The target is the 30S ribosome-binding factor RbfA from Spiroplasma.

Target sequence: MSIIKFEQQESFLKKEITNILKKESKNILFKDITITNVKITKDNSYATISWTVYLDNLDIKTISNALEKAKGFCRSALAKTSNKYKVPELRFQYDNTNTRVKNIEEILKNIKNNNSSNE

Starting minibinder sequence: SSIPEQIAQIERHIREHTKRINESIDALKQLSDDEKRKILRDGIEADRDPIENLMAIYRRLKAMQ

A model of the two together, with the target as the first chain:
Amino acid sequence: MSIIKFEQQESFLKKEITNILKKESKNILFKDITITNVKITKDNSYATISWTVYLDNLDIKTISNALEKAKGFCRSALAKTSNKYKVPELRFQYDNTNTRVKNIEEILKNIKNNNSSNE
Amino acid sequence: SSIPEQIAQIERHIREHTKRINESIDALKQLSDDEKRKILRDGIEADRDPIENLMAIYRRLKAMQ
């Protein structure tokens, strides 16, 4: 029950944070970032927002600093659109690994191995 | 990196996401394990999400050529 609620809230925050950063913010640094994941602590105190870039010419440290400065803006915007729950404290984390992709690729690899073994 | 190189980076990432989506869809035809099926379905959604943003970056870069 609570796990499904966290997943729904995480999906909601992912979409809303993306919209706030890309459309409501006027910071050009955020045009080329991608929000990859949102995880909320069990007590709903913190939301960790994972982000990445796909272009190699972007300064990760500069973007990270801008995101940290944008926390208040993001929380205020979330408070106006979220009327059910307190807004968790936001923490931005640069994502240079892709655990989701690794899990998927492991499943796909095991299917291929099983097919080769049977045939 | 140059604008053409940046465009190539975006194209490669779009292809990688798309390939993984297609492989995951194909795997779901063979797979009965509910936990693994959930991982693949969630993965398809997660791979689709960035494609819109990547296409927006692509269009902006193409306009700069």
């Amino acid at each position: 029950m609570s796990i499904i609620k966290f997943e729904q809230q995480e999906s909601f925050l992912k979409k809303e944070i993306t919209n706030i950063l890309k459309k409501e913010s006027k910071n050009i640094l955020f045009k080329d970032i991608t929000i990859t994941n949102v995880k909320i602590t069990k007590d709903n105190s913190y939301a960790t927002i994972s982000w990445t870039v796909y272009l190699d010419n972007l300064d990760i440290k500069t973007i990270s600093n801008a995101l940290e400065k944008a926390k208040g803006f993001c929380r205020s915007a979330l408070a106006k659109t979220s009327n059910k729950y307190k807004v968790p404290e936001l923490r931005f984390q640069y994502d240079n690994t892709n655990t989701r992709v690794k899990n998927i690729e492991e499943i796909l690899k095991n299917i291929k191995n099983n097919n080769s073994s049977n045939e | 990196s140059s604008i053409p190189e940046q465009i190539a980076q975006i194209e490669r990432h779009i292809r990688e996401h798309t390939k993984r989506i297609n492989e995951s869809i194909d795997a779901l035809k063979q797979l009965s394990d509910d936990e693994k099926r959930k991982i693949l379905r969630d993965g398809i959604e997660a791979d689709r999400d960035p494609i819109e943003n990547l296409m927006a970056i692509y269009r902006r870069l193409k306009a700069m050529q």

All structures and binding effects described here are computed predictions, not laboratory measurements.

## Mutant 1

Should I expect Gln6Arg+Leu40Ser+Pro50Glu in the binder to leave binding to the target intact, or change it?

Expect a change, much for the worse. In the starting design, Gln6 rests against the target's Leu55, Leu40 against its Ile104 and Ile107, and Pro50 against its Tyr54. The mutant has no reliable modelled position on the target. Putting charged or polar groups against these largely nonpolar surfaces is a likely cause, though no single mutation can be blamed. The starting design remains the current lead.

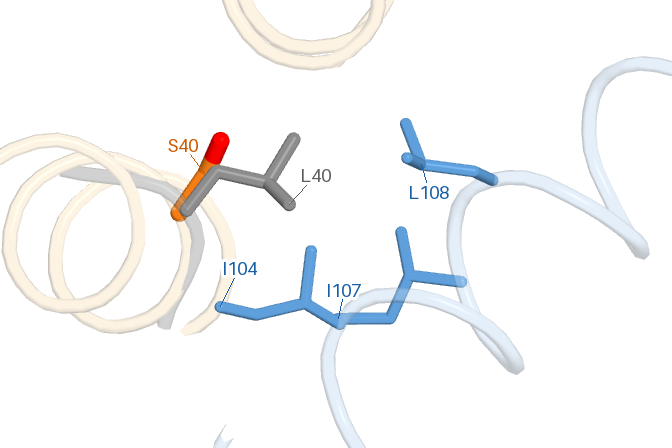
Leu40Ser is overlaid on the earlier pose, with the old side chain gray, the new one orange, and target Ile104, Ile107 and Leu108 blue. Here and below, any dashes link polar atoms that lie close in one sampled model; the text follows the consensus of the predictions, so the two can differ.

## Mutant 2

Is the predicted effect of Gly43Leu on affinity positive, negative, or null?

Roughly null. Gly43, in the binder's second helix, only grazes target Arg100 and Ile104, whereas leucine settles against target Ile104 and Ile107. Binder Ile39 and Leu40 also gain contact with target Ile111, but binder Glu23, Leu31 and Lys36 lose their packing along the same stretch. Gains and losses may cancel, and the mutation is not kept.

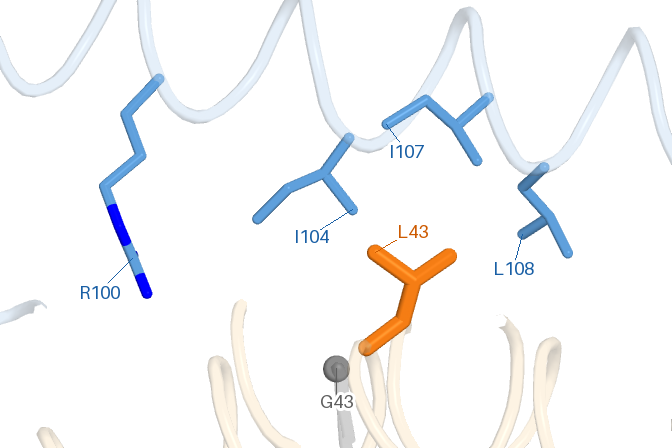
Gly43Leu is shown with target Arg100, Ile104, Ile107 and Leu108.

## Mutant 3

True or false: Leu54Phe is predicted to weaken binding to the target?

True, and by a wide margin. Leu54, in the binder's second helix, lies against the target's Tyr54, and with phenylalanine there no convincing complex emerges. Both side chains are hydrophobic, so leucine's smaller size or its shape may be what suits this spot. Leucine stays.

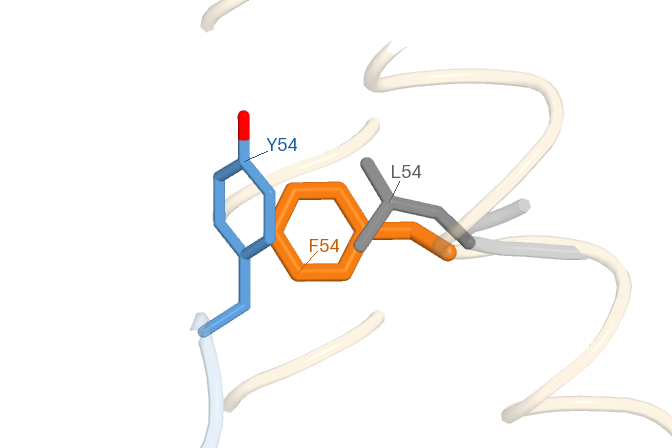
Leu54Phe is overlaid on the earlier pose beside target Tyr54.

## Mutant 4

I'm deciding whether to order the Ile39Met mutant. Is it predicted to bind better or worse than the current lead?

Far worse; predicted binding drops steeply. Ile39, in the binder's second helix, touches target Ile107, while the mutant cannot be placed with confidence. Methionine is also nonpolar but is longer and more flexible, which suggests that this position benefits from a compact, branched side chain. Isoleucine stays.

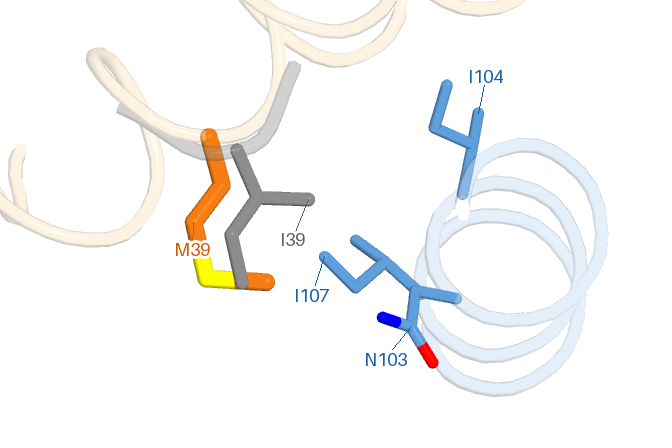
Ile39Met is overlaid on the earlier pose with target Asn103, Ile104 and Ile107.

## Mutant 5

Is predicted binding to the target enhanced by Pro50Ile?

Yes, it is enhanced. Pro50, in the binder's second helix, meets target Tyr54. Isoleucine keeps that contact and also reaches Thr34 on a target strand, so it probably covers more nonpolar surface. It also restores a backbone NH, which may suit the helix. This mutant becomes the current lead.

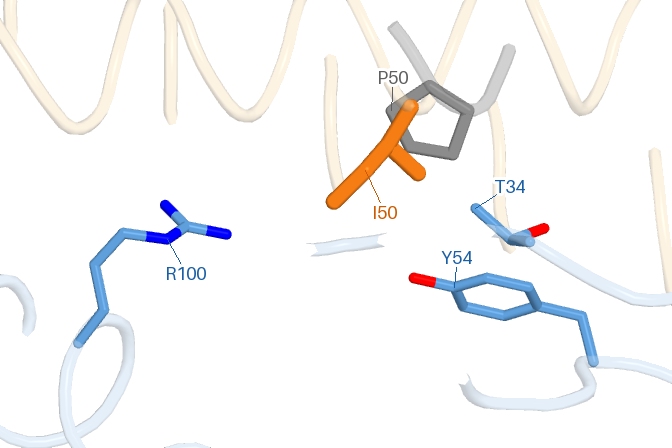
Pro50Ile is shown with target Thr34, Tyr54 and Arg100.

## Mutant 6

Should I expect Ser1Tyr+Lys36Ile+Ile39Met to leave binding intact, or change it?

Expect a large change for the worse. In the current lead, Ser1 at the binder's tip just brushes target Asp56 and Asn57, while Lys36 and Ile39 both lean on target Ile107. The mutant yields no dependable complex. Ile39Met was damaging alone and could account for this, leaving the other mutations' effects unknown. None is kept.

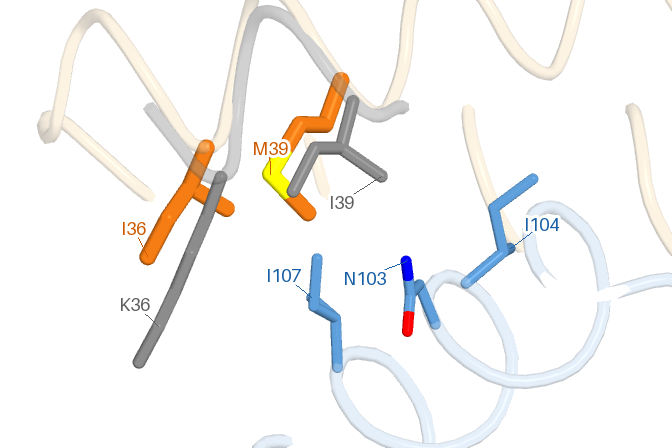
Ile39Met and Lys36Ile are overlaid on the earlier pose with target Asn103, Ile104 and Ile107.

## Mutant 7

Is the computed effect of Lys36Trp+Ile50Phe+Asn53Ser on affinity positive, negative, or null?

Strongly negative. Along the binder's second helix, Lys36 contacts target Ile107, Ile50 contacts target Thr34 and Tyr54, and Asn53 hydrogen-bonds to that threonine. None of the replacements holds a stable contact. The binder shifts, also parting its Leu40 from target Ile104 and its Ala46 from target Arg100. The bulky rings may fit poorly, or serine may be too short for the hydrogen bond. The current lead stands.

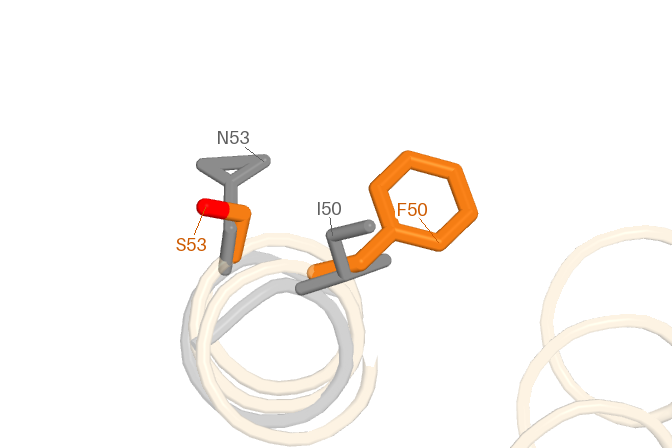
Ile50Phe and Asn53Ser are shown with the old binder overlaid on the new pose and no target residue near enough to draw.

## Mutant 8

True or false: Ile50Thr is predicted to weaken binding to the target?

True, predicted binding becomes much weaker. Binder Ile50 spans target Thr34 and Tyr54, but with threonine no trustworthy bound arrangement appears. Threonine branches like isoleucine, yet is smaller and carries a hydroxyl, so nonpolar bulk seems to matter here beyond branching alone. Isoleucine stays.

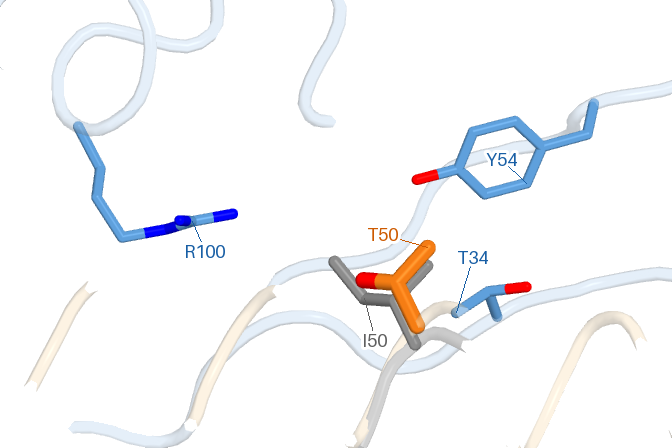
Ile50Thr is overlaid on the earlier pose with target Thr34, Tyr54 and Arg100.

## Mutant 9

I'm deciding whether to order the Met64Gln mutant. Is it predicted to bind better or worse than the current lead?

Better; predicted binding improves. Position 64 lies near the end of the binder's second helix, where neither side chain makes lasting contact with the target, so the contacts do not explain the gain. A polar amide may simply be more comfortable there if it faces water. Met64Gln joins Pro50Ile in the current lead.

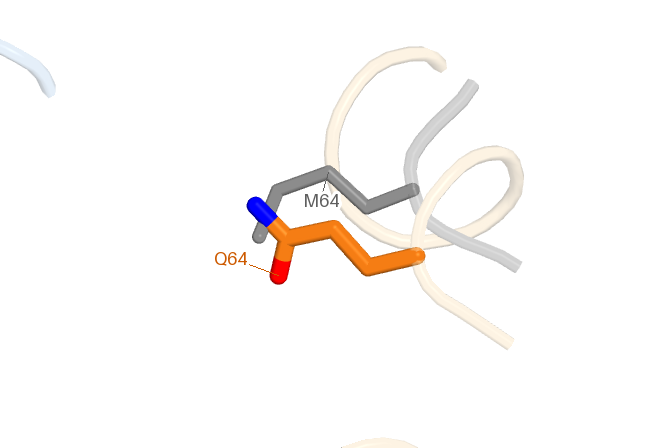
Met64Gln is shown with no target residue near enough to draw.

## Mutant 10

Is modelled binding to the target enhanced by Leu31Asp?

No, it is greatly diminished. Leu31, in the loop between the binder's helices, nestles against target Ile111, and aspartate gives up that contact. The hydrogen bond from binder Gln30 to target Asn115 also goes, as does the contact of binder Ala46 with target Arg100. A short, charged side chain is a poor partner for isoleucine and probably loosens this end of the interface. Leucine stays.

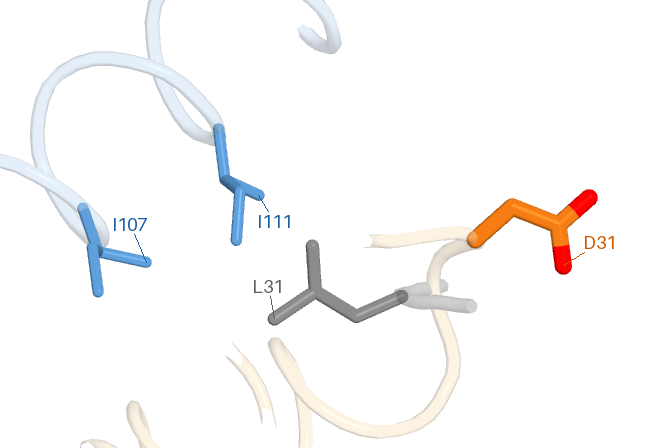
Leu31Asp is shown with target Ile107 and Ile111.

## Mutant 11

Should I expect His13Glu+Asp47Glu+Asn53His to leave binding intact, or change it?

Expect it to become far worse. His13, in the binder's first helix, lies against target Tyr54 and hydrogen-bonds to its backbone, whereas glutamate hardly reaches it. In the second helix, Asp47Glu keeps the charge but loses the salt bridge to target Arg100, only skimming target Val101 and Ile104. Asn53His still touches target Thr34, without the hydrogen bond. Such polar interactions depend on geometry, and their combined loss plausibly explains the drop. The current lead is unchanged.

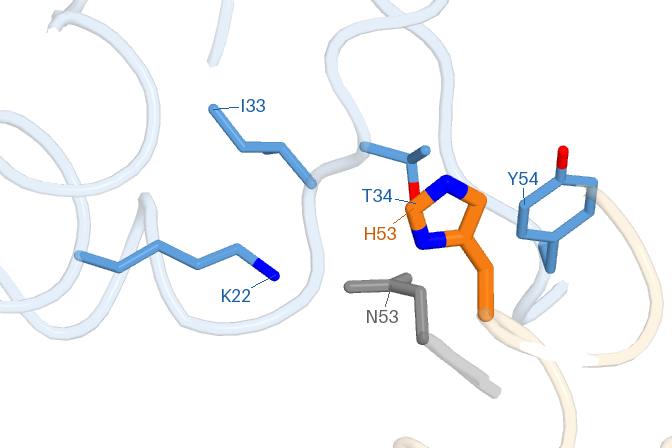
Asn53His is shown with target Lys22, Ile33, Thr34 and Tyr54.

## Mutant 12

Is the predicted effect of Glu23Trp on affinity positive, negative, or null?

Essentially null. Glu23, in the binder's first helix, sits against target Leu108, and tryptophan does the same without finding another partner. Elsewhere, binder Asp42 comes close to the like charge of target Glu7. The larger ring appears to bring little net benefit, and it is not carried forward.

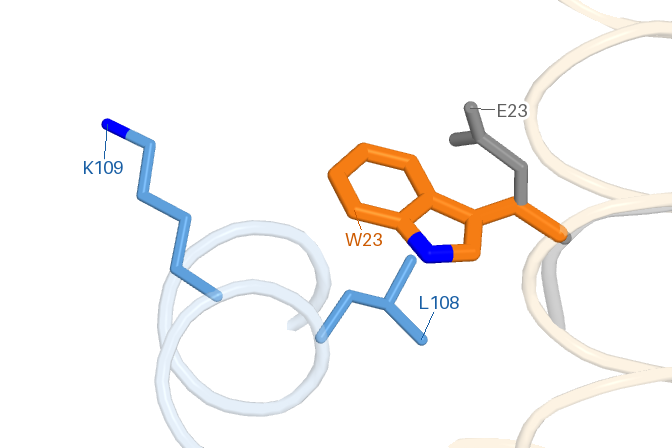
Glu23Trp is shown with target Leu108 and Lys109.

## Mutant 13

True or false: Gln6Tyr+Gln9Val+Arg20Asn is predicted to weaken binding to the target?

True, and severely. In the binder's first helix, Gln6 and Gln9 contact target Leu55, Gln9 hydrogen-bonds to target Asp56, and Arg20 lies along target Val101 and Ile104. The mutant has no credible docked structure. Valine's side chain cannot hydrogen-bond and asparagine lacks arginine's reach, so either may contribute, but the effects cannot be separated. None of these mutations is kept.

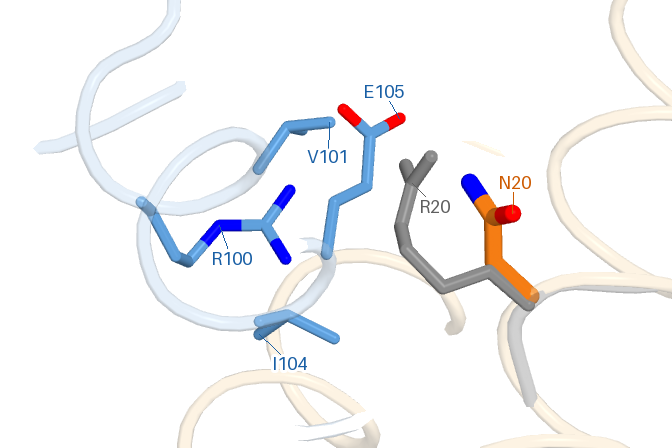
Arg20Asn is overlaid on the earlier pose with target Arg100, Val101, Ile104 and Glu105.

## Mutant 14

I'm deciding whether to order Arg20Asp+Asp47Ile+Leu54Phe. Is it expected to bind better or worse than the current lead?

Worse; expected binding falls sharply. Arg20Asp gives up contact with target Val101 and Ile104 and puts a negative charge near target Glu105. Asp47Ile trades the salt bridge with target Arg100 for contact with Val101. Binder Phe54 still meets target Tyr54, although this mutation fared badly alone. Binder His17, Gln30 and Asn53 also lose hydrogen bonds to the target. Charge repulsion and a disturbed fit may both play a part, and the current lead stands.

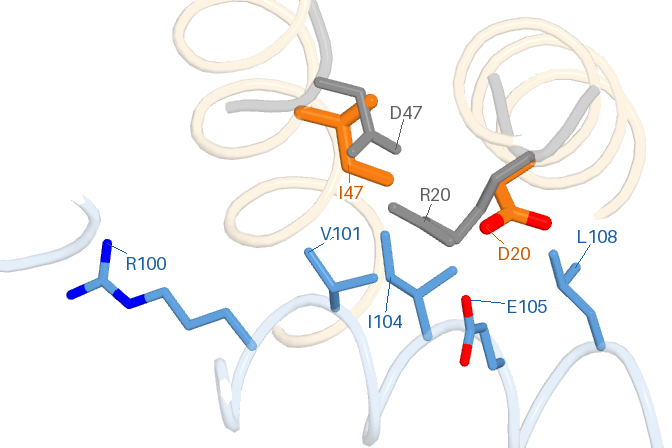
Arg20Asp and Asp47Ile are shown with target Arg100, Val101, Ile104, Glu105 and Leu108.

## Mutant 15

Is computed binding to the target enhanced by Gln6Gly+His13Tyr+Asp49Ser?

No, it is much diminished. In the current lead, Gln6 touches target Leu55, His13 hydrogen-bonds to the backbone of target Tyr54, and Asp49 in the second helix forms a salt bridge with target Lys14. Where the mutant sits is uncertain. Glycine removes a side chain and can destabilize a helix, tyrosine changes the hydrogen-bonding geometry, and serine removes the charge. Any of these could matter, and none is kept.

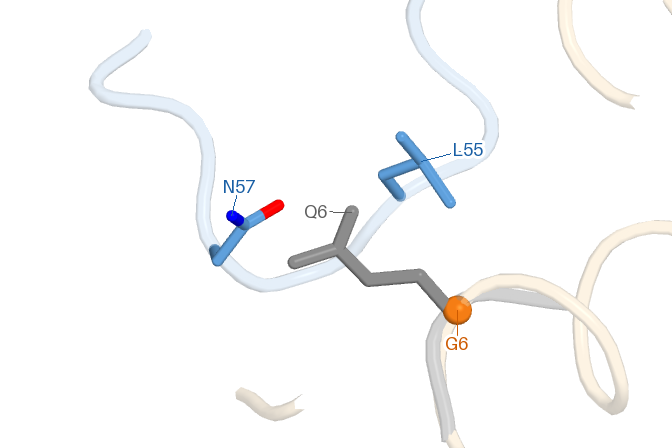
Gln6Gly is overlaid on the earlier pose with target Leu55 and Asn57.

## Mutant 16

Should I expect His17Asn+Ile50Pro+Ala56Val to leave binding intact, or change it?

Expect a steep decline. His17, in the binder's first helix, touches and hydrogen-bonds to target Tyr54. Binder Ile50 meets the same ring and target Thr34, while binder Ala56 has no consistent target partner. No well-defined complex is found for the mutant. Returning to proline undoes an earlier gain, but the starting design docks with proline there, so the other mutations probably contribute. The current lead is retained.

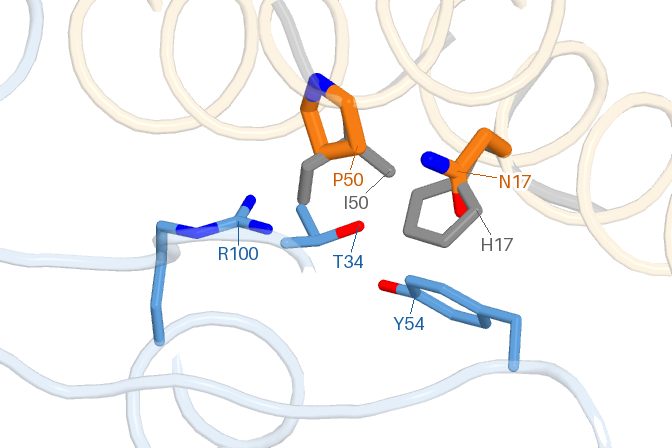
Ile50Pro and His17Asn are overlaid on the earlier pose with target Thr34, Tyr54 and Arg100.

## Mutant 17

Is the predicted effect of His17Phe+Lys36Tyr+Asp47Trp on affinity positive, negative, or null?

Positive. Binder Phe17 stays against target Tyr54 without histidine's hydrogen bond, and Tyr36 takes over lysine's contact with target Ile107. Trp47 gives up the salt bridge to target Arg100 and instead lies across that arginine, Val101 and Ile104. Binder Ile39 gains contact with target Ile104, while binder Arg20 loses it and no longer crowds the like charge of target Arg100. Binder Gln9 loses its hydrogen bond to the side chain of target Asp56.

Broader nonpolar coverage seems to outweigh the lost polar interactions, though no one ring can take the credit. This mutant becomes the current lead.

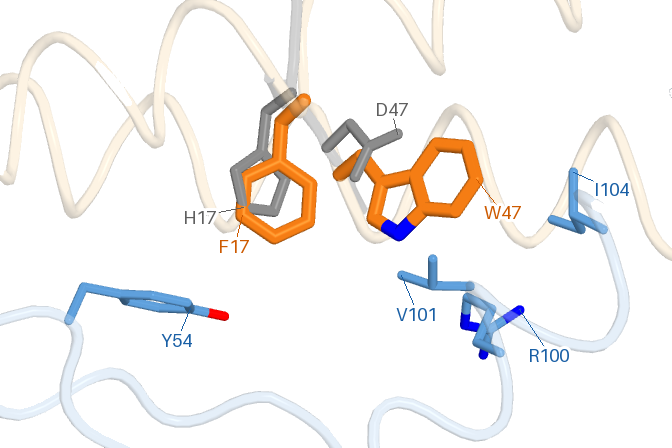
Asp47Trp and His17Phe are shown with target Tyr54, Arg100, Val101 and Ile104.

## What the target wants

Which design comes out best? It carries His17Phe+Lys36Tyr+Asp47Trp+Pro50Ile+Met64Gln, has a confidently modelled interface, and is predicted to bind far better than the starting design.

Final sequence: SSIPEQIAQIERHIREFTKRINESIDALKQLSDDEYRKILRDGIEAWRDIIENLMAIYRRLKAQQ

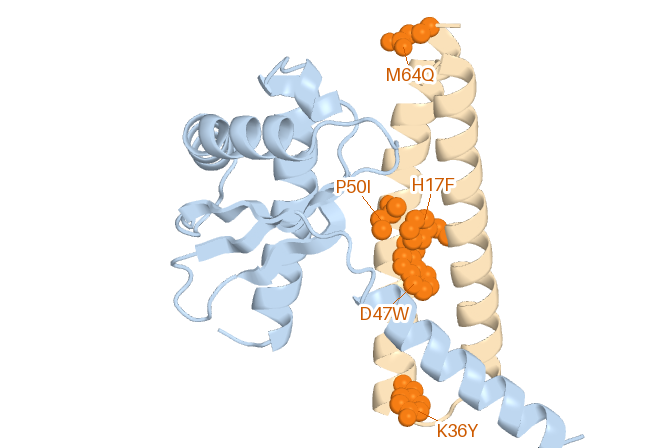
The final complex is shown with the target pale blue, the binder pale orange, and side chains that differ from the start as orange spheres.

What do the predictions favor? Mainly well-fitted nonpolar coverage of two target regions. Around target Tyr54, they favor isoleucine at binder position 50 and leucine at 54, alongside His13 and Phe17. Along the target's helical stretch from Arg100 to Ile111, they favor leucine at binder position 31 and isoleucine at 39, alongside Leu40, Tyr36 and Trp47. The aromatic residues at 17, 36 and 47 are supported only as a set. Away from the interface, glutamine is preferred to methionine at 64.

The favored design also keeps its polar partners. Binder Gln9 and His13 hydrogen-bond to the target's backbone and Gln30 to its Asn115, while binder Arg20, Lys38, Asp49 and Arg60 pair with target Glu105, Glu7, Lys14 and Asp32, respectively. None of these binder residues is mutated alone, so their individual worth is uncertain.

The predictions argue against small polar or charged side chains at binder positions 31 and 50, and against assuming that one hydrophobic residue can stand in for another: methionine at 39 and phenylalanine at 54 are each very costly. Extra bulk at 23 or 43 brings no clear gain, so fit appears to count for more than size.